# A nanobody against a Chloroflexota thioredoxin-like protein

The target was a thioredoxin-like fold domain-containing protein from Chloroflexota, possibly just one domain of it. Its site was mostly loop, taking in Tyr9, Gln10, Lys43, Thr52 through Ser56, Gly70 and Arg71, with helical Trp45 and Glu49 alongside. All structures and binding outcomes here were computed, and none was measured.

Target sequence: MIDLKILGYQSAQRYAVRQTVVAAERVFKNEHPDLKIVITELKDWVKIEQYTPVLSAPSLVVNEKLVCVGRFPSRDEVLGWLRSAVID

Starting nanobody: QVKLEESGGGSVQTGGSLRLTCAASGRDVGRLAFGWFRQAPGKEREFVSGISNRGGTTGYADSVKGRFTISRDNAKNTVDLQMNSLKPEDTAIYYCAAIIRRPSPEEGIGLVYWGQGTQVTVSS

The two are predicted to dock like this:
């Protein structure tokens, strides 16, 4: 199981990142059809600041590792982080 | 209301250093979390660095990690951005940003306050 958290204090940030994550998930699932991905959005500052300052949103956490800070990731980047989570 | 005033911008050569300071004044300034953003000509404003309201957590964009350091002085309500190993790509208007963290998560995140910006120019 891979746990992916989208950190963003604005809904537009979380939505944009989520669309990219879903696109990467589709490619990843062809490679690993048995792996479950749980996608969670964190929107309040208490939860976000457990990982990174609130003004560093949007950010992305994969299996408790902060992989993207303060920008929108590309689909290929997210796919790479998902693949790394399988190997690690 | 919160007011933010940036200082320390200017021109430097590639490899040089600058230190930006953002001074906050107004109500509830002790509850501010801060960030630095920048905007180059023809580009969208981008995140540079952030610091939590007590300074326990910092964040950096990948493009500046290892070269820039954010810090804060809670007694003075200032936040600094030390910029080392500057490159022409760092040329931009740098904006201080701040947000008041509400006591309850249900109250949401307050308004983002912005400074006027300070120019940083890095020549080759």
């Amino acid at each position: 199981m891979i746990d992916l958290k989208i950190l963003g204090y604005q809904s537009a940030q979380r939505y944009a990142v989520r669309q990219t994550v879903v696109a990467a998930e589709r490619v990843f699932k062809n490679e690993h059809p048995d792996l479950k991905i749980v996608i969670t959005e964190l929107k309040d500052w208490v939860k976000i600041e457990q990982y990174t300052p609130v003004l560093s949103a949007p950010s992305l956490v994969v299996n408790e590792k902060l992989v993207c800070v303060g920008r929108f990731p590309s689909r290929d980047e997210v796919l790479g982080w998902l693949r790394s989570a399988v190997i690690d | 209301q919160v007011k933010l005033e940036e200082s320390g911008g200017g021109s430097v050569q590639t490899g040089g250093s600058l230190r930006l300071t953002c001074a906050a004044s107004g109500r509830d300034v002790g509850r501010l979390a801060f960030g630095w953003f920048r905007q180059a000509p023809g580009k969208e404003r981008e995140f540079v660095s952030g610091i939590s309201n007590r300074g326990g957590t910092t964040g950096y964009a990948d493009s500046v990690k290892g070269r820039f350091t954010i810090s804060r002085d809670n007694a003075k309500n200032t936040v600094d951005l030390q910029m080392n190993s500057l490159k022409p790509e760092d040329t931009a208007i740098y904006y201080c940003a701040a947000i008041i963290r509400r006591p309850s998560p249900e109250e949401g995140i307050g308004l983002v306050y912005w400074g006027q910006g300070t120019q940083v120019t890095v020549s080759s």

Numbering is sequential along each chain and follows no antibody scheme. In the starting model, the binder's framework Phe47 lay against the target's Leu55, Ser56 and Gly70, and its Asp62 formed a salt bridge with the target's Arg71. CDR2 rested on the target's Thr52 and Pro53, while CDR3 reached Tyr9, Leu55 and the region around Trp45. Every change below was made in the binder, and each mutant was built on the running best and compared with it.

## The binder's loops around target residues 52 to 56

With asparagine in place of Ile99, binding was predicted to weaken greatly. This CDR3 isoleucine had packed against the target's Leu55, and the mutant could not be placed reliably on the target. Asparagine is similar in size but polar, so the likely cost was the loss of a hydrophobic partner for that leucine.

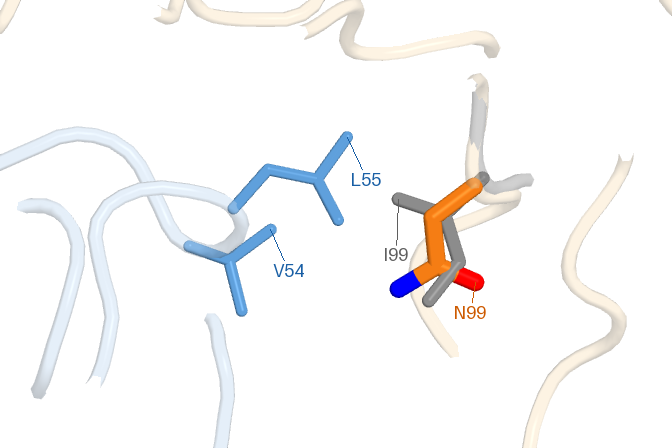
Asparagine (new, orange) in place of Ile99 (old, gray), laid onto the earlier pose beside Val54 and Leu55 of the target (blue). In every panel, a dashed line is a polar contact in that particular model; the text goes by what most predictions agree on, which may be fewer bonds.

The mutant with serine in place of Gly50 and isoleucine in place of Arg102 had a far lower estimated affinity than the running best. Gly50, in CDR2, had grazed the target's Pro53 and Ser56, and Arg102, in CDR3, had made a backbone hydrogen bond to Trp45. No dependable pose remained, and either crowding at 50 or a disturbed CDR3 could have been responsible.

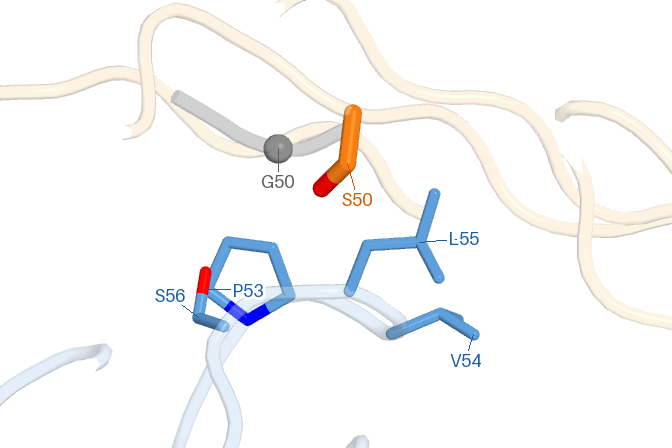
Serine in place of Gly50, with the target's Pro53, Val54, Leu55 and Ser56.

Serine in place of Gly30 gave a much weaker predicted binder. This CDR1 glycine had no persistent contact with the target, so contacts did not explain why the pose became uncertain. Perhaps the loop relied on glycine's backbone freedom.

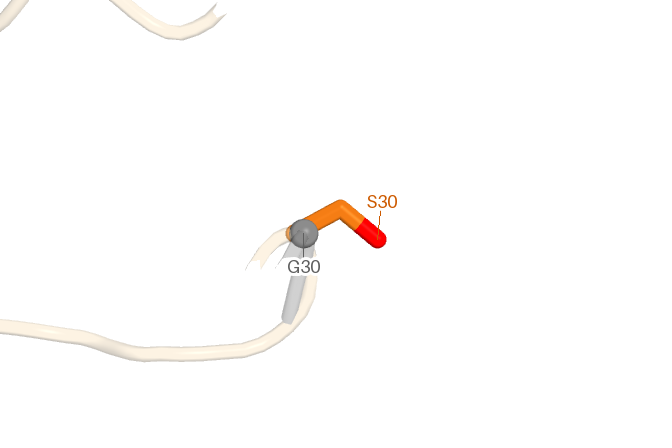
Serine in place of Gly30, laid onto the earlier pose, with no target residue near enough to draw.

Proline in place of Ala33, glutamate in place of both Thr57 and Ile109, and threonine in place of Gly108 together made the modelled binding far worse. Ala33, in CDR1, had brushed the target's Glu49, Val54 and Leu55, and Thr57, in CDR2, had rested on Thr52 and Pro53. In CDR3, Ile109 had packed against the target's Tyr9 and Trp45, while Gly108 had no steady partner. The mutant had no credible pose, and the blame could not be divided.

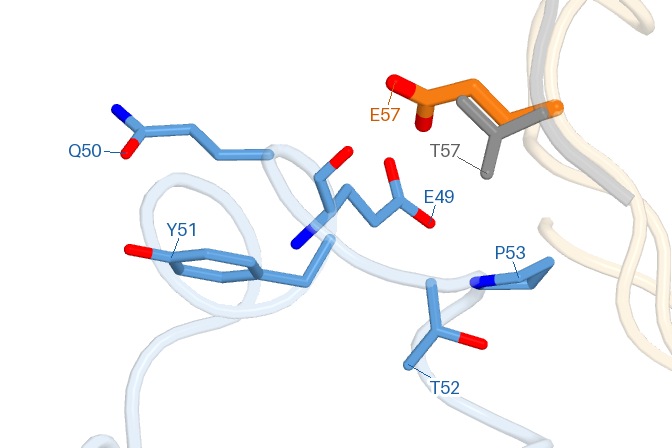
Glutamate in place of Thr57, laid onto the earlier pose beside target residues Glu49 through Pro53.

## CDR3 and the target's Trp45 and Tyr9

With leucine in place of both Gly50 and Pro105, isoleucine in place of Thr58 and alanine in place of Gly108, predicted affinity fell steeply. Pro105 had lain against the target's Asp44 and Val46, Gly50 and Thr58 had skimmed Pro53, and Gly108 had made no lasting contact. Extra hydrophobic bulk yielded no settled complex, possibly because some of it had no room.

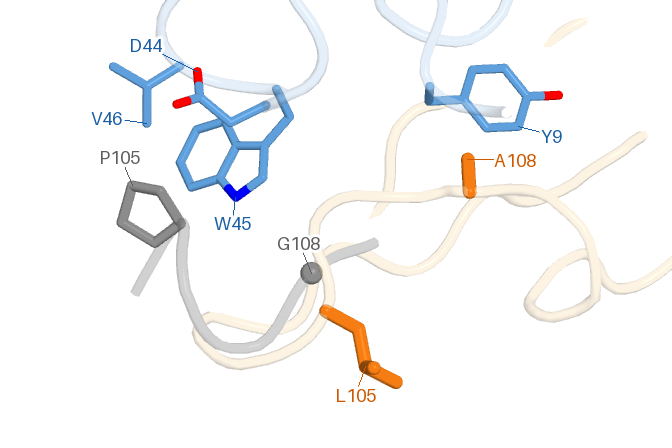
Leucine in place of Pro105 and alanine in place of Gly108, laid onto the earlier pose near the target's Tyr9, Asp44, Trp45 and Val46.

Next came asparagine in place of Arg101. It was predicted to hurt binding badly. The arginine had packed against the target's Trp45 and formed a salt bridge with Glu49, whereas the mutant found no reliable placement. Arginine offers a long chain and a flat, charged tip that suit an indole ring, and short, neutral asparagine probably could replace neither.

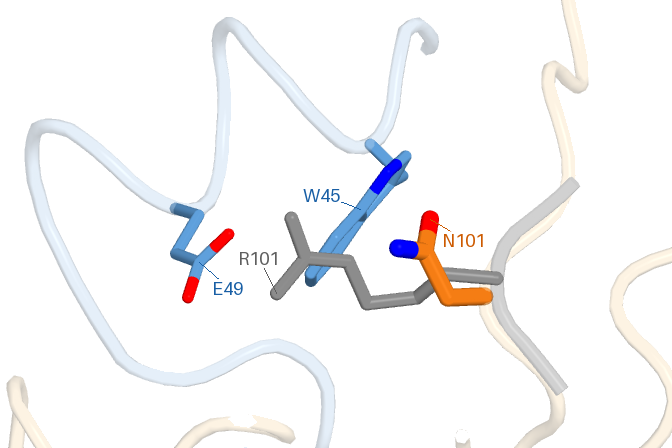
Asparagine in place of Arg101, with the target's Trp45 and Glu49.

When leucine was put in place of Ile51 and tryptophan in place of Val112, binding was expected to weaken sharply. Ile51, in CDR2, had only just reached the target's Pro53, and Val112, in CDR3, lightly touched Tyr9 and Leu55. The pose became uncertain. The bulky tryptophan was a natural suspect, but it was not tested alone.

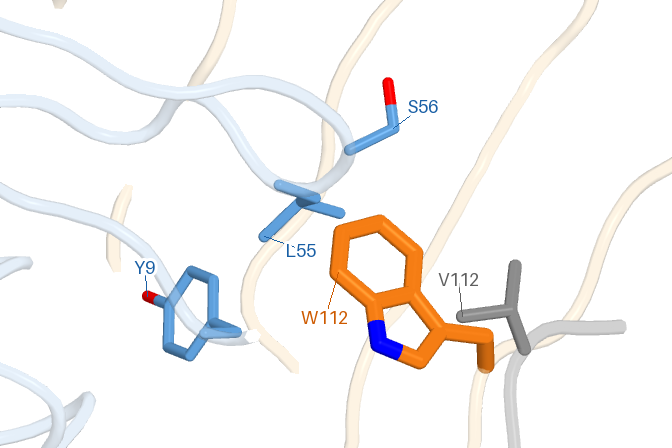
Tryptophan in place of Val112, with the target's Tyr9, Leu55 and Ser56.

The estimated affinity with phenylalanine in place of Arg102 was far below that of the running best. Arg102 had bonded to the target's Trp45 through the backbone, which need not depend on the side chain, so that contact alone did not explain the loss of a defined pose. Both hydrophobic replacements tried here may have altered how the loop sat.

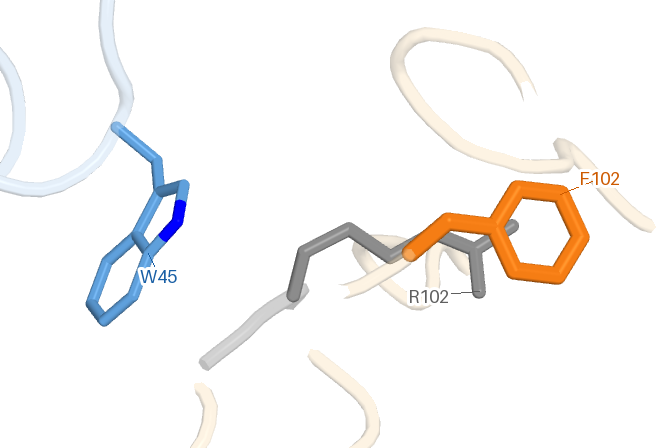
Phenylalanine in place of Arg102, laid onto the earlier pose beside the target's Trp45.

## CDR2 and the target's Pro53

The binder with leucine in place of Thr57 and glutamate in place of Pro105 was a stronger predicted hit, and it became the running best. Leu57 kept threonine's contacts with the target's Thr52 and Pro53 and also reached Glu49. Glu105 stayed against the target's Asp44 but gave up Val46, and the binder's Ile109 loosened from Tyr9. The longer nonpolar side chain at 57 seemed the likelier source of the gain, though the changes came together.

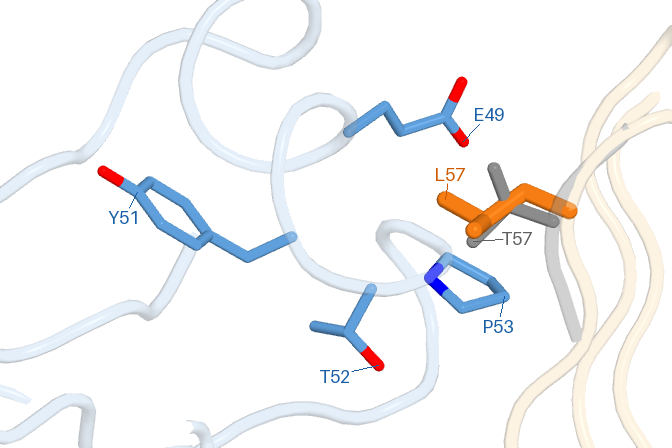
Leucine in place of Thr57, with the target's Glu49, Tyr51, Thr52 and Pro53.

Alanine in place of Leu57 made the modelled binding worse. It still met the target's Pro53 but fell short of Glu49 and Thr52, and elsewhere the binder's Val112 lost its packing against Tyr9. This single change suggested that leucine's reach mattered, with a methyl group covering too little of the patch.

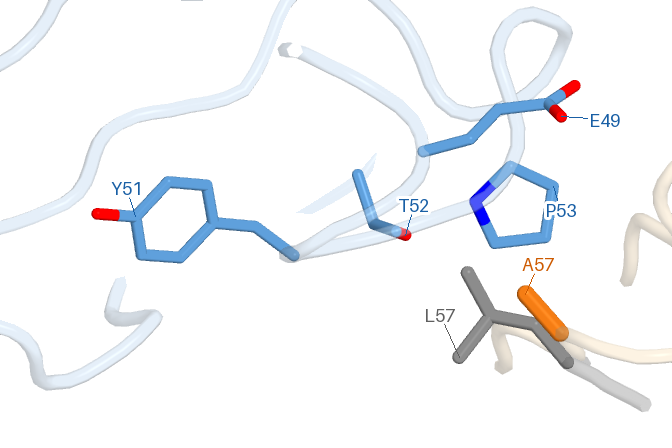
Alanine in place of Leu57, with the target's Glu49, Tyr51, Thr52 and Pro53.

With histidine in place of Gly59, predicted affinity was greatly diminished. This CDR2 glycine had made glancing contact with the target's Pro53 and Ser56, and the mutant had no trustworthy pose. A light touch from glycine may mean that the backbone is already close, leaving no space for a ring.

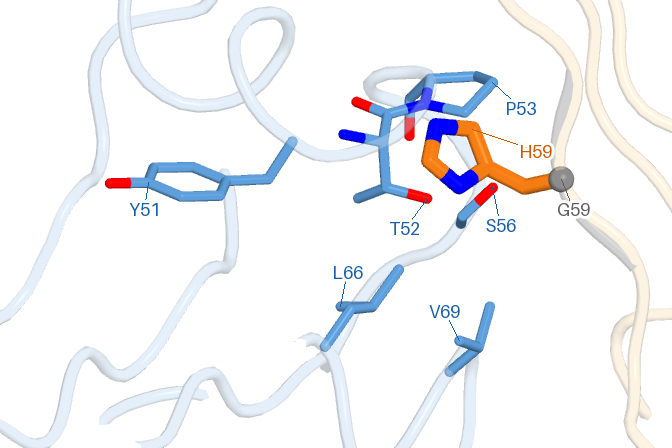
Histidine in place of Gly59, laid onto the earlier pose near the target's Tyr51, Thr52, Pro53, Ser56, Leu66 and Val69.

Then came tyrosine in place of Gly50 with leucine in place of Ile51. The pair was predicted to harm binding severely. Both original residues had grazed the target's Pro53, and Gly50 also Ser56, but no clear complex survived. Serine, leucine and tyrosine at 50 had all fared badly, which fitted a tight space, although each had come with other changes.

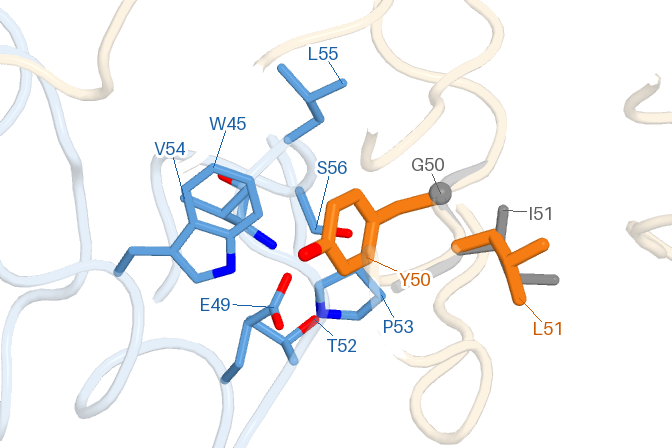
Tyrosine in place of Gly50 and leucine in place of Ile51, laid onto the earlier pose near the target's Trp45, Glu49 and Thr52 through Ser56.

With aspartate in place of Leu57 and glutamine in place of Arg101, binding was expected to become much weaker. Leu57 had covered the target's Glu49, Thr52 and Pro53, and Arg101 had lain against Trp45, by now without its salt bridge. The mutant could not be placed with confidence. Aspartate would bring a negative charge toward Glu49, and glutamine would offer the indole less surface, so both plausibly contributed.

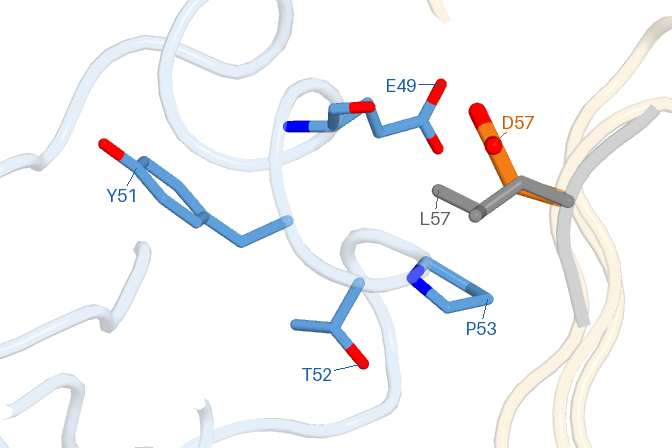
Aspartate in place of Leu57, laid onto the earlier pose beside the target's Glu49, Tyr51, Thr52 and Pro53.

## The binder's loops around the target's Tyr9 and Trp45

The mutant with arginine in place of Ser52, methionine in place of Ala98, leucine in place of Arg101 and tyrosine in place of Ile109 had a far lower estimated affinity. Arg101 had packed against the target's Trp45. The others had touched lightly: Ser52 at the target's Glu49 and Pro53, Ala98 at Leu55, and Ile109 at Tyr9. No reliable pose emerged, as with the other replacements of Arg101, but the three enlarged side chains could also have interfered.

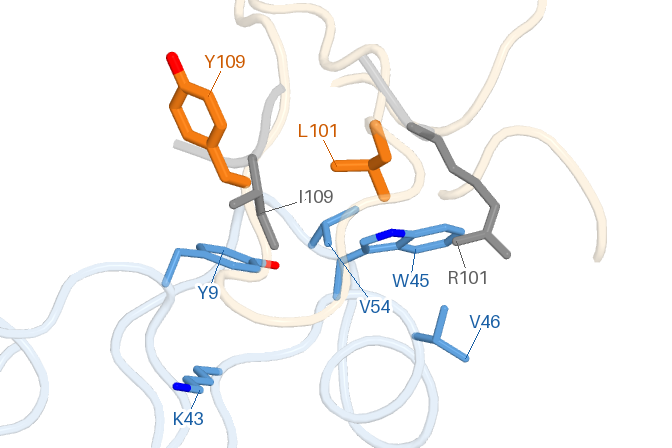
Leucine in place of Arg101 and tyrosine in place of Ile109, with the target's Tyr9, Lys43, Trp45, Val46 and Val54.

Glycine in place of Asp28, glutamate in place of both Ile100 and Ile109, and aspartate in place of Leu111 gave a stronger predicted binder, which became the running best. Glu109 packed against the target's Gln10, where isoleucine had only brushed Tyr9. Position 100 still grazed Trp45, and positions 28 in CDR1 and 111 in CDR3 remained without steady contacts. Polar side chains may have suited the exposed parts of CDR3, but no one change could be credited.

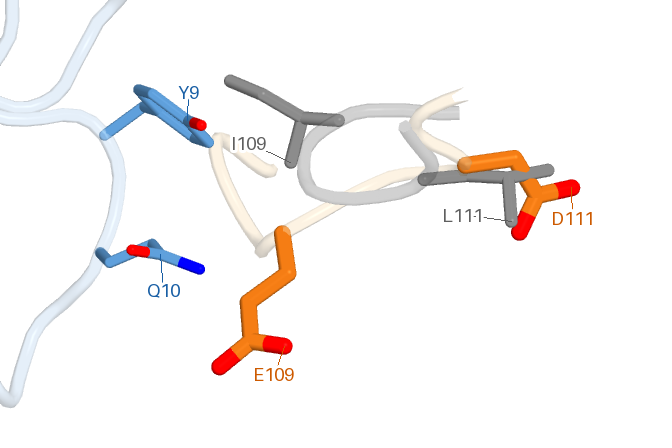
Glutamate in place of Ile109 and aspartate in place of Leu111 near the target's Tyr9 and Gln10, with the old binder laid onto the new pose.

Proline in place of Ala33 improved the modelled binding and was carried forward. Alanine had skimmed the target's Glu49, Val54 and Leu55, whereas proline packed against Trp45. The binder's Ile99 gained the target's Val54, and its Gly108 made a backbone hydrogen bond to Trp45, although the salt bridge from Asp62 to the target's Arg71 was lost. Proline's rigid ring probably complemented the indole. Both Pro33 and Glu109 had appeared in an earlier unsuccessful mutant, which pointed to its Glu57 or Thr108, or to its different background.

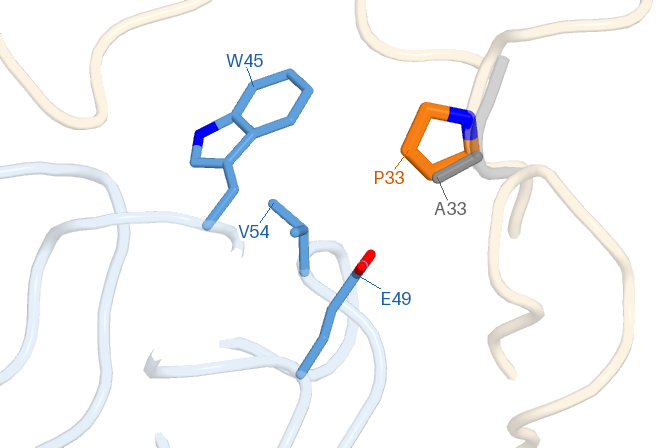
Proline in place of Ala33, with the target's Trp45, Glu49 and Val54.

With tyrosine in place of Thr58, predicted affinity dropped a long way. The threonine had made only marginal contact with the target's Pro53, which did little to explain the loss of a dependable pose. Like isoleucine earlier, the larger side chain may have disturbed CDR2.

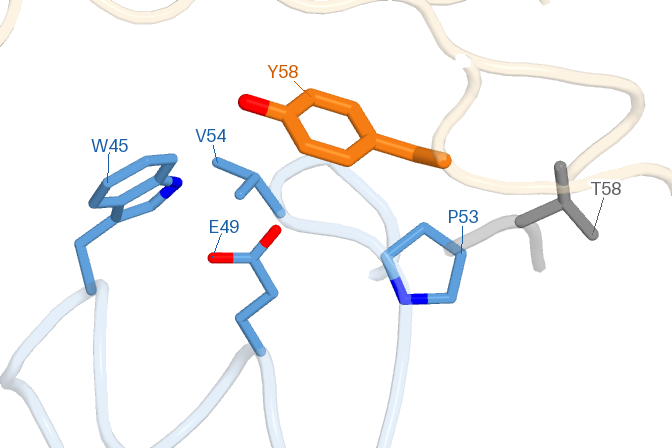
Tyrosine in place of Thr58, with the target's Trp45, Glu49, Pro53 and Val54.

Next came aspartate in place of Glu100 with leucine in place of Gly108. Together they were predicted to hurt binding. Position 100 lost its light touch on the target's Trp45, and position 108 lost its backbone hydrogen bond to that residue. New packing of the binder's Pro33 against the target's Val54, and renewed packing of Glu109 against Gln10, did not compensate. Glycine may have allowed the backbone shape needed for that bond, but its role was not isolated.

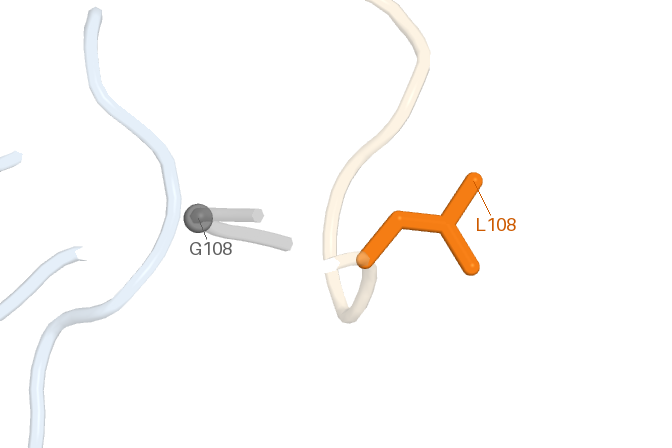
Leucine in place of Gly108, with the old binder laid onto the new pose and no target residue near enough to draw.

## The whole interface

The best design overall carried Gly28, Pro33, Leu57, Glu100, Glu105, Glu109 and Asp111. It was predicted to bind far better than the starting nanobody, with a confidently modelled interface.

Final nanobody: QVKLEESGGGSVQTGGSLRLTCAASGRGVGRLPFGWFRQAPGKEREFVSGISNRGGLTGYADSVKGRFTISRDNAKNTVDLQMNSLKPEDTAIYYCAAIERRPSEEEGEGDVYWGQGTQVTVSS

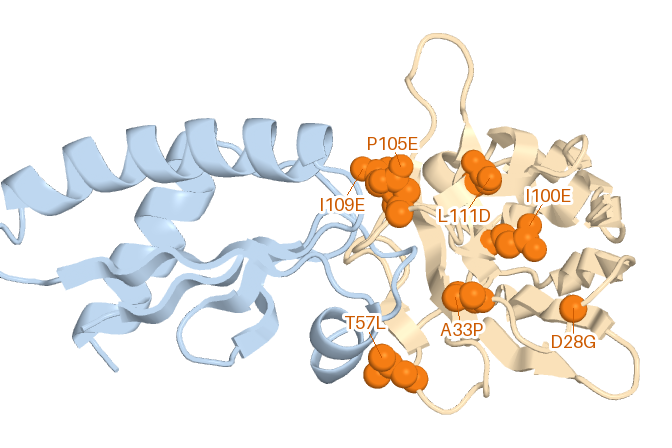
The final complex, with the target pale blue, the binder pale orange and side chains that differ from the start as orange spheres.

The predictions favored a binder that surrounded the target's Trp45, using a compact proline at 33, a hydrophobic isoleucine at 99, a long arginine at 101 and the backbone of glycine at 108. Ile99 also met the target's Tyr9, Val54 and Leu55. Next to this, they favored a nonpolar side chain with leucine's reach at 57, across the target's Glu49, Thr52 and Pro53. The binder's Phe47 covered the target's Leu55, Ser56 and Gly70, and its Glu107 lay against Lys43, though neither was varied.

Acidic residues were accepted at binder positions 100, 105, 109 and 111. The predictions argued against asparagine at 99, alanine at 57, bulk at 58 or 59, and replacing Gly30, Arg101 or Arg102. Less certainly, because those changes came in combinations, they also disfavored an acid at 57 and any side chain at 50 or 108.